# A minibinder against a bacterial 3-hydroxyacyl-ACP dehydratase

The target was a 3-hydroxyacyl-ACP dehydratase, an enzyme of bacterial fatty acid synthesis. The binder was a 63-residue miniprotein.

Target sequence: MSLVNKQITDLVKNNLEYHDKTLCTKIKFDKSFVGFSGHFPDNPVLPGVIMIKVMTVMYELFKEKKYRLAQIKQAKFIEPILNDAIVNFFITINSENDNIILQGKILKSEKIVSKISLVLQEKLL

Starting binder: MIEARIRYEFGGELRAIARAEKASIAAFLREEAREEGDDSATVTFEDDDDDGTRYSFRARLVR

Co-folded model of the target and the binder:
């Protein structure tokens, strides 16, 4: 398990909640978050893939199962996220046969900064 | 094989950030493949839009 994945797991579980068919968490990405490393010198910007990984981890912790990423149906990045931003994740969940479809809205200060739709599949043992 | 449709709405001076994100996407997809035991997978890109206010592309993880 990579260091970035471990940090994400720890950050997600601090505020993970399920309410009204929506899976939610709140994360502050401070300067110590390893995902800023090398991205970019003197201009820390949260990589878009971090939000994708957060959504996957949120669902894995919620279900207590491991999943593989089968598809990124759409990842729209509307506004860059800088260090020390507090980011709220709201995920709705649908299932279709073996596919789990996550639709996420990612907010900073009540403004949508990203919308992401993923397809996950349970990992085979 | 993973397919991804990515869209950045970073215009103006922020557009360079959006273009730099391709490397981040490629590294992420290669790591997903490594976790599934495929160390030889490569990522290919197909650009869709680049109009100064948005940058979109598709990425495919292939063997």
């Amino acid at each position: 398990m990579s260091l970035v994945n471990k940090q994400i797991t720890d950050l997600v579980k601090n505020n993970l909640e399920y309410h009204d068919k929506t899976l939610c968490t709140k994360i502050k990405f401070d300067k110590s978050f390893v995902g800023f490393s090398g991205h970019f010198p003197d201009n820390p910007v949260l990589p878009g893939v971090i939000m994708i990984k957060v959504m996957t981890v949120m669902y894995e912790l919620f279900k207590e199962k491991k999943y593989r990423l089968a598809q990124i149906k759409q990842a729209k990045f509307i506004e860059p996220i800088l260090n020390d931003a507090i980011v709220n994740f709201f995920i709705t969940i649908n299932s279709e046969n073996d596919n789990i479809i996550l639709q996420g809205k990612i907010l900073k200060s009540e403004k949508i900064v990203s919308k992401i739709s993923l397809v996950l599949q349970e990992k085979l043992l | 094989m993973i397919e991804a449709r990515i869209r950045y709405e970073f215009g103006g001076e922020l557009r360079a950030i959006a273009r730099a994100e391709k490397a981040s996407i490629a590294a992420f997809l290669r790591e997903e493949a490594r976790e599934e035991g495929d160390d030889s997978a490569t990522v290919t890109f197909e650009d869709d839009d680049d109009d100064g206010t948005r940058y979109s592309f598709r990425a495919r993880l292939v063997r």

The site comprised a target strand running from R68 to F77, the following loop through P80, a second loop carrying H39, F40 and V45, and a helix bearing G48, V49, I52 and K53. The binder's first strand paired with the target strand, and its first helix lay across the neighbouring surface.

All structures and effects on binding were computed rather than measured, each verdict reflecting how a structure prediction model judged the interface. Every mutant was made from, and compared with, the best design so far, called the baseline.

## 1. F10→T

F10→T, in the loop after the binder's first strand, sharply lowered predicted affinity. The phenylalanine had rested against target F77, I78, E79 and P80. Threonine made no lasting contact, and the binder shifted on the target, suggesting that the ring had helped hold it in place.

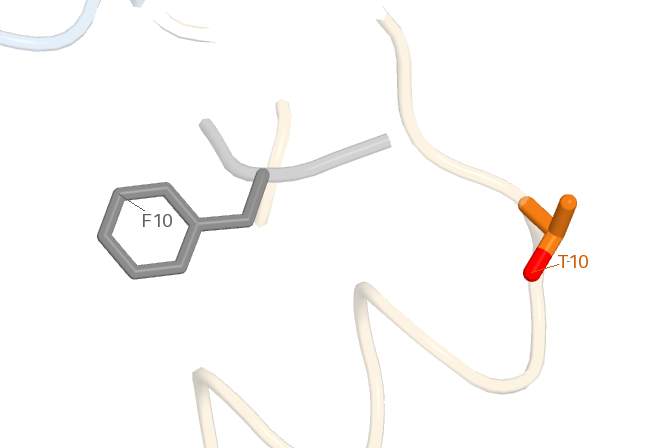
F10→T, with the old binder laid onto the new pose, the old side chain gray and the new one orange; target residues, blue in close-ups, were too distant to draw. Throughout, dashed lines are the polar contacts of just the one model drawn; the text follows the consensus of the predictions, so the two can differ.

## 2. I17→W

With I17→W in its first helix, the binder was predicted to bind more weakly. Isoleucine had touched target V45, while tryptophan reached H39 and F40 as well. Elsewhere, binder E9 lost contact with target K76. The bulky indole may have been awkward to accommodate despite its wider reach.

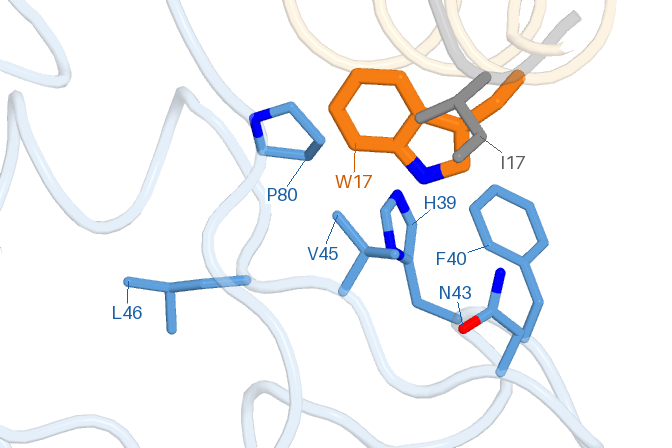
I17→W among target H39, F40, N43, V45, L46 and P80.

## 3. F10→L

The F10→L mutant was far less likely to bind, by the model. Leucine preserved the hydrophobic character of this loop position but did not settle against target F77 through P80. That surface apparently needed the breadth of a flat ring.

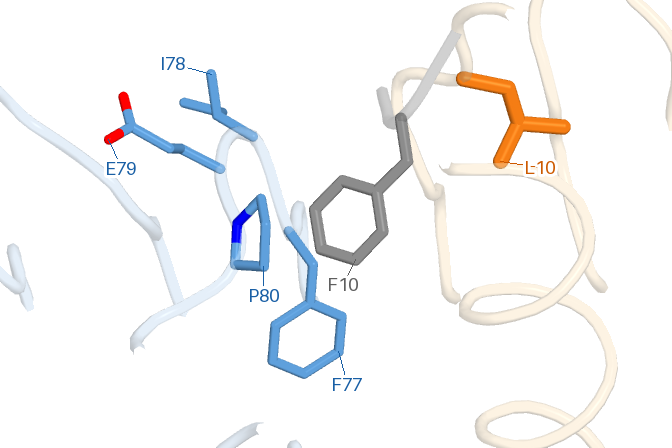
F10→L beside target F77, I78, E79 and P80.

## 4. E9→A

E9→A, in the same binder loop, left predicted affinity about level and was not kept. Alanine retained the backbone hydrogen bond to target F77 but gave up the glutamate's contacts with K76 and I78, which therefore seemed to contribute little.

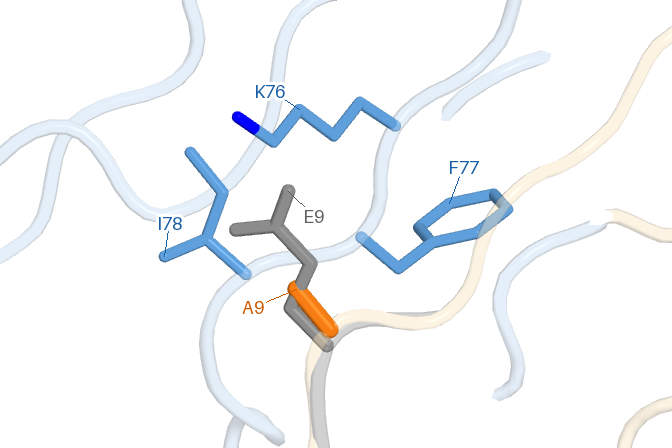
E9→A near target K76, F77 and I78.

## 5. R7→E

The charge reversal R7→E, on the binder's first strand, raised predicted affinity and entered the baseline. Arginine had placed a positive charge beside target K76. Glutamate formed a salt bridge with that lysine while preserving the backbone hydrogen bonds to target A75 and F77. Exchanging repulsion for attraction was the likely source of the gain.

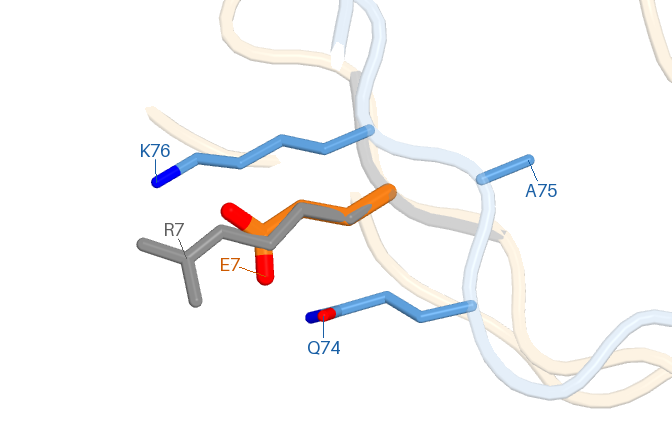
R7→E opposite target Q74, A75 and K76.

## 6. I17→T

I17→T was expected to hurt binding. The smaller, more polar threonine lost the hydrophobic contact between this helix position and target V45. Since tryptophan had also fared worse, a medium-sized nonpolar side chain appeared to suit the spot.

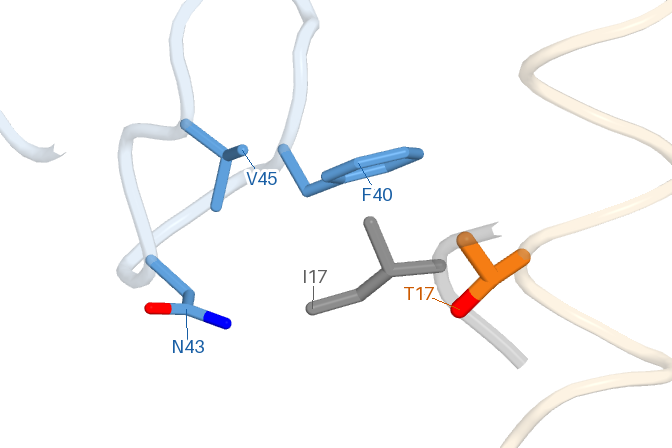
I17→T with target F40, N43 and V45.

## 7. R5→N

The strand mutant R5→N was predicted to bind more tightly and became the baseline, with E7 retained. Both arginine and asparagine made backbone hydrogen bonds to target I72 and A75, but asparagine added a bond to the backbone of K73. Its short amide plausibly reinforced the strand pairing, and removing a positive charge near a lysine-rich strand may also have contributed.

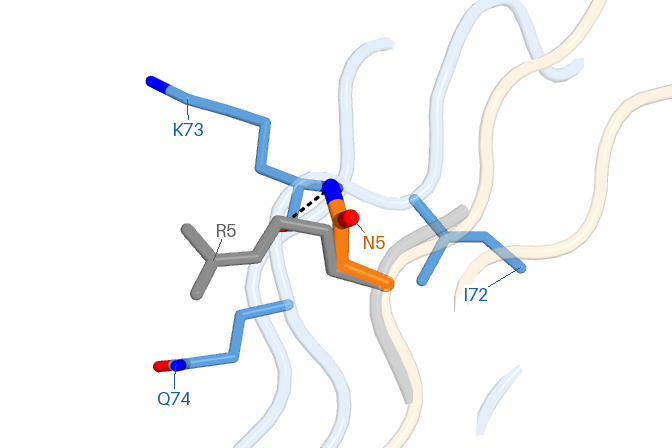
R5→N alongside target I72, K73 and Q74.

## 8. F10→Y

Predicted affinity was essentially unchanged by F10→Y, and phenylalanine stayed. Tyrosine covered the same stretch of target, F77 through P80. Its tolerance, set against threonine and leucine, pointed to the aromatic ring as the useful feature, with the hydroxyl adding nothing evident.

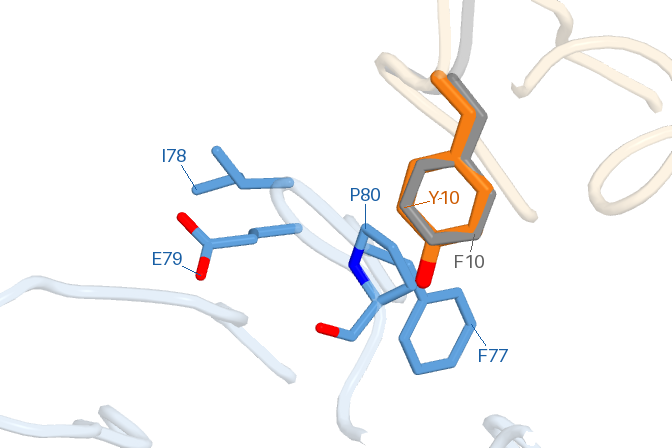
F10→Y next to target F77, I78, E79 and P80.

## 9. R63→P

R63→P, at the binder's C-terminus, was expected neither to help nor to hurt, and was not adopted. Neither residue engaged the target consistently, so the lost charge and stiffer backbone probably mattered little to the interface.

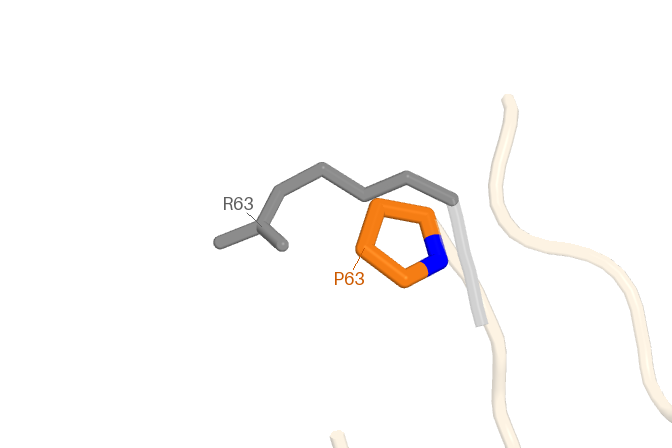
R63→P, with no target residue near enough to draw.

## 10. Y8→W

Predicted affinity fell steeply with Y8→W on the binder's first strand. Tryptophan lay against target F77 just as tyrosine had, and binder I17 and E21 gained contacts with target F40 and P47, respectively. These contacts did not explain the loss, although the larger ring may have strained the local fit.

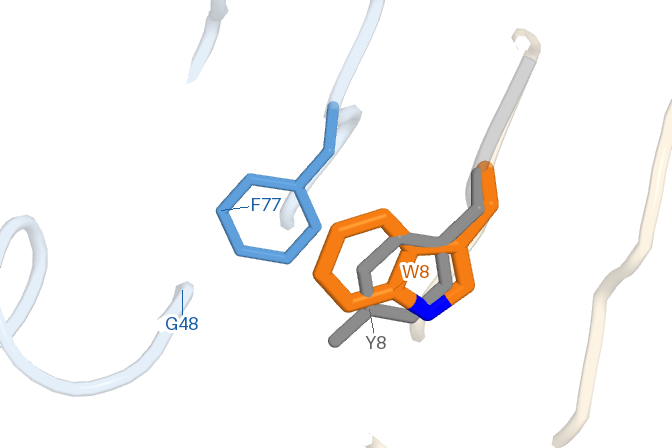
Y8→W with target G48 and F77.

## 11. F10→S

F10→S made the design less likely to bind, by the model. Serine could not maintain the ring's contacts with target F77 through P80. Binder L14 and I17 picked up contacts with target I78 and F40, and binder E36 formed a salt bridge with target R68, but these apparently did not make up for the missing ring.

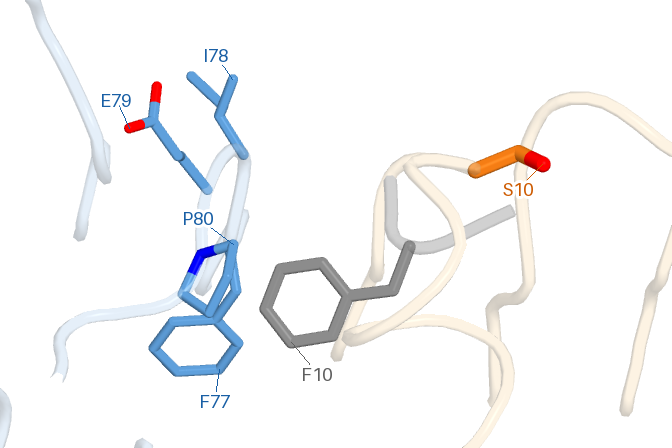
F10→S near target F77, I78, E79 and P80.

## 12. A4→W

The A4→W mutant was predicted to bind much more weakly. The alanine, on the pairing strand, had sat against target I72. Tryptophan touched both Q71 and I72, but binder F28 lost contact with target K53. Added bulk on the strand may have disturbed the seating of the binder's helix.

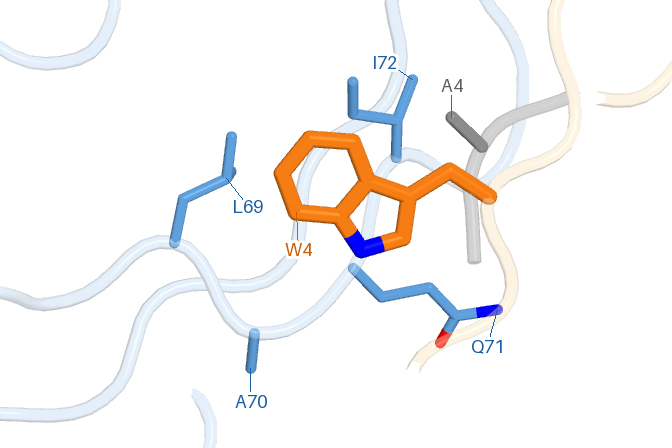
A4→W beside target L69, A70, Q71 and I72.

## 13. E9→I

E9→I lowered predicted affinity. Isoleucine kept the backbone bond to target F77 and the contact with I78, and also touched K76, so the contacts offered no clear cause. As alanine had been tolerated, the lost charge was an unlikely culprit; a β-branched residue may have suited this binder loop poorly.

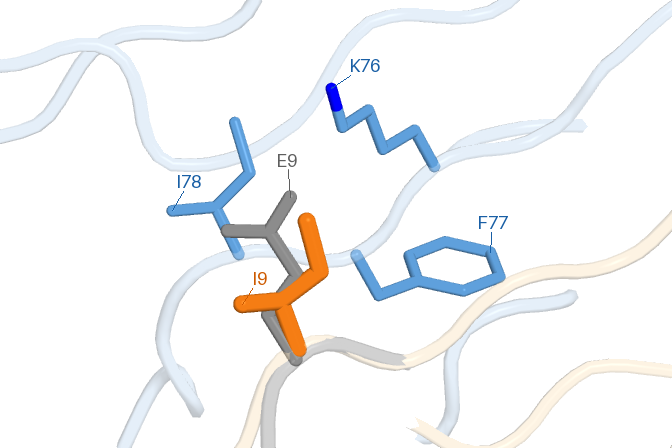
E9→I with target K76, F77 and I78.

## 14. E21→V

E21→V, in the binder's first helix, was expected to hurt binding severely. Glutamate had hydrogen-bonded to target H39 and to the backbone of G48, which valine's hydrocarbon side chain could not do. Binder L14 and I17 also parted from target P80 and V45, although I17 gained F40. The glutamate thus seemed to position this part of the helix.

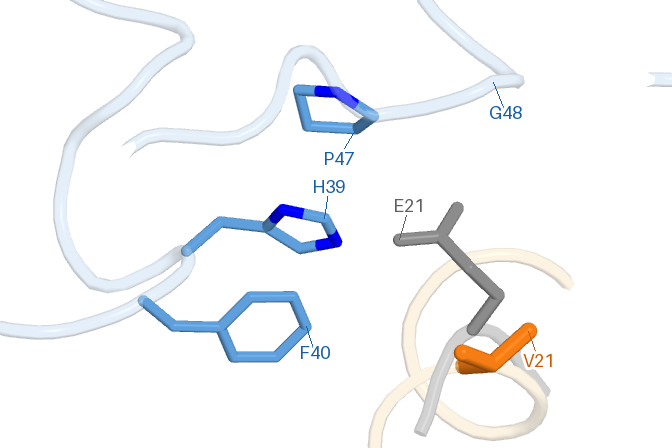
E21→V among target H39, F40, P47 and G48.

## 15. A4→V

By the model, A4→V left the design far less likely to bind. Valine still touched target I72, but binder F28 lost target K53, and binder E32 lost both its salt bridge to K53 and its contact with L69. As with tryptophan, the effects reached the helix, suggesting that position 4 had room for little more than a methyl group.

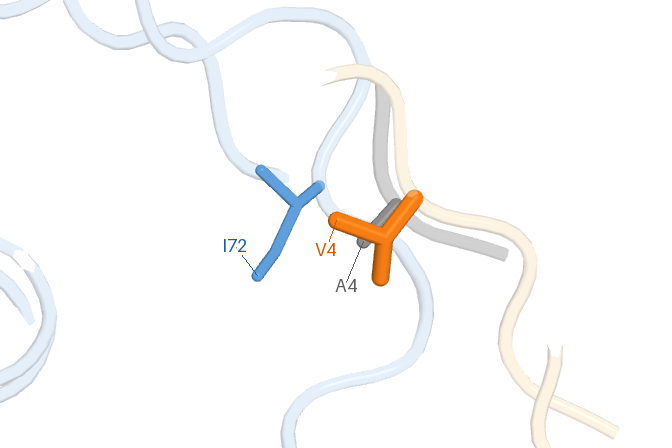
A4→V next to target I72.

## 16. E32→I

The helix mutation E32→I made no appreciable difference to predicted affinity and was not carried forward. Isoleucine stayed against target L69 but gave up the salt bridge to K53, and binder E36 lost its contacts with target R68 and K123. Binder E31 took over the pairing with K53, which may have cushioned the change.

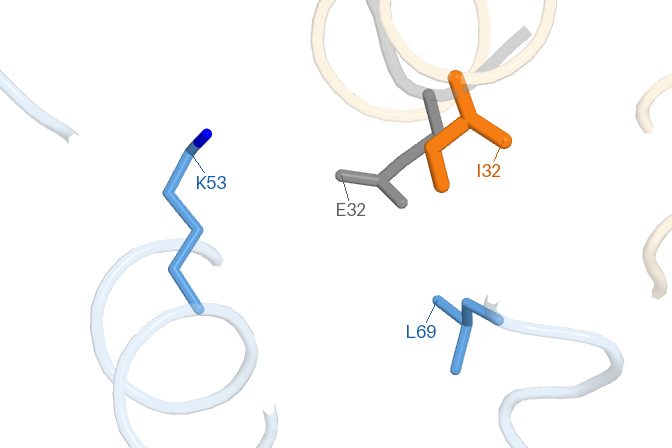
E32→I beside target K53 and L69.

## 17. F28→V

F28→V caused a large fall in predicted affinity. From the binder's helix, phenylalanine had spanned target V49, I52, K53 and L69, whereas valine reached only V49. The salt bridges from binder E32 and E36 to target K53 and K123 also disappeared. Despite new contacts elsewhere along the helix, valine was probably too small to cover this mostly hydrophobic patch.

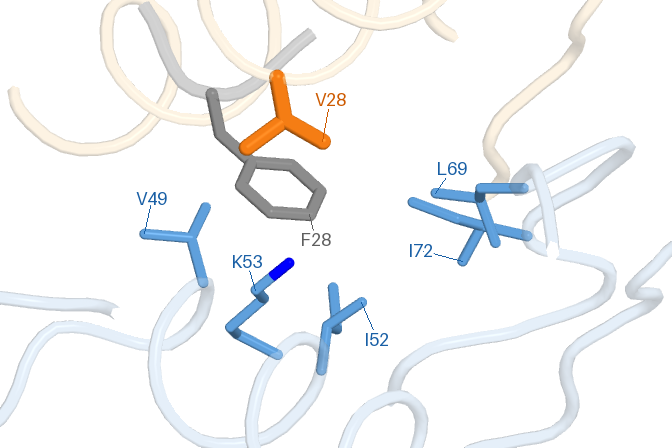
F28→V with target V49, I52, K53, L69 and I72.

## 18. Y8→R

With Y8→R, the binder was predicted to bind far more weakly. Arginine lost the tyrosine's contact with target F77, and the binder adopted a different pose. A flexible, charged chain was presumably a poor partner for that aromatic surface. Together with the tryptophan result, this suggested that both ring character and size mattered.

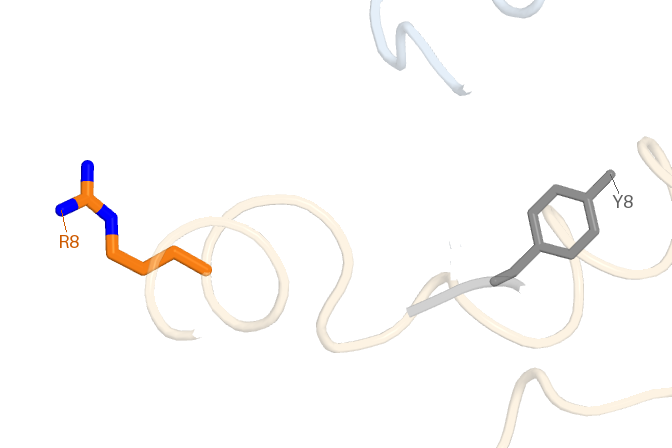
Y8→R, with the old binder laid onto the new pose and no target residue close enough to draw.

## The final design and what the target favored

The best design was mutant 7, carrying R5→N + R7→E, and it was predicted to bind more tightly than the starting binder.

Final sequence: MIEANIEYEFGGELRAIARAEKASIAAFLREEAREEGDDSATVTFEDDDDDGTRYSFRARLVR

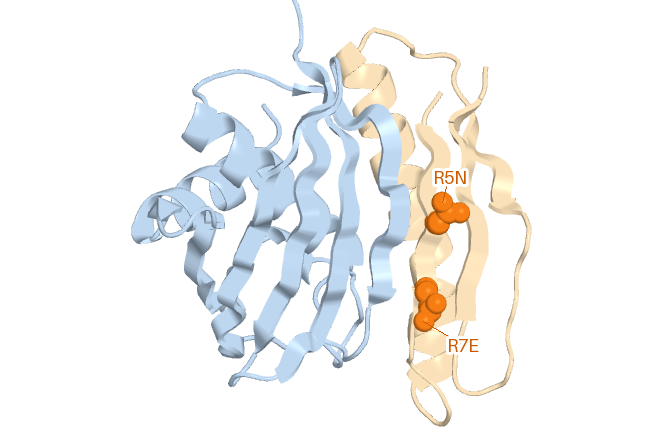
The whole final complex, with the target pale blue, the binder pale orange and the side chains of R5→N + R7→E as orange spheres.

Its interface was modelled with confidence, with binder residues 3, 5, 7 and 9 making backbone hydrogen bonds to target I72, A75 and F77. Along this pairing, the predictions favored asparagine at position 5, bonding to the target K73 backbone, and glutamate at position 7, beside target K76. E7 still touched K76 in the final model, but the salt bridge was not evident, so relief of repulsion may have been the more dependable benefit.

Around the paired strands, the predictions favored a binder with phenylalanine or tyrosine at 10 against target F77 through P80, tyrosine at 8 against F77, and phenylalanine at 28 across V49, I52, K53 and L69. They also favored glutamate at 21 for its hydrogen bonds to target H39 and G48, isoleucine at 17 against V45, and a small alanine at 4 against I72. Alanine at 9, isoleucine at 32 and proline at 63 were tolerated without gain.

By the same predictions, the things to avoid in the binder were arginine at 5, 7 or 8, added bulk at 4, tryptophan at 8 or 17, threonine at 17, isoleucine at 9, and loss of the carboxylate at 21 or of the rings at 10 and 28.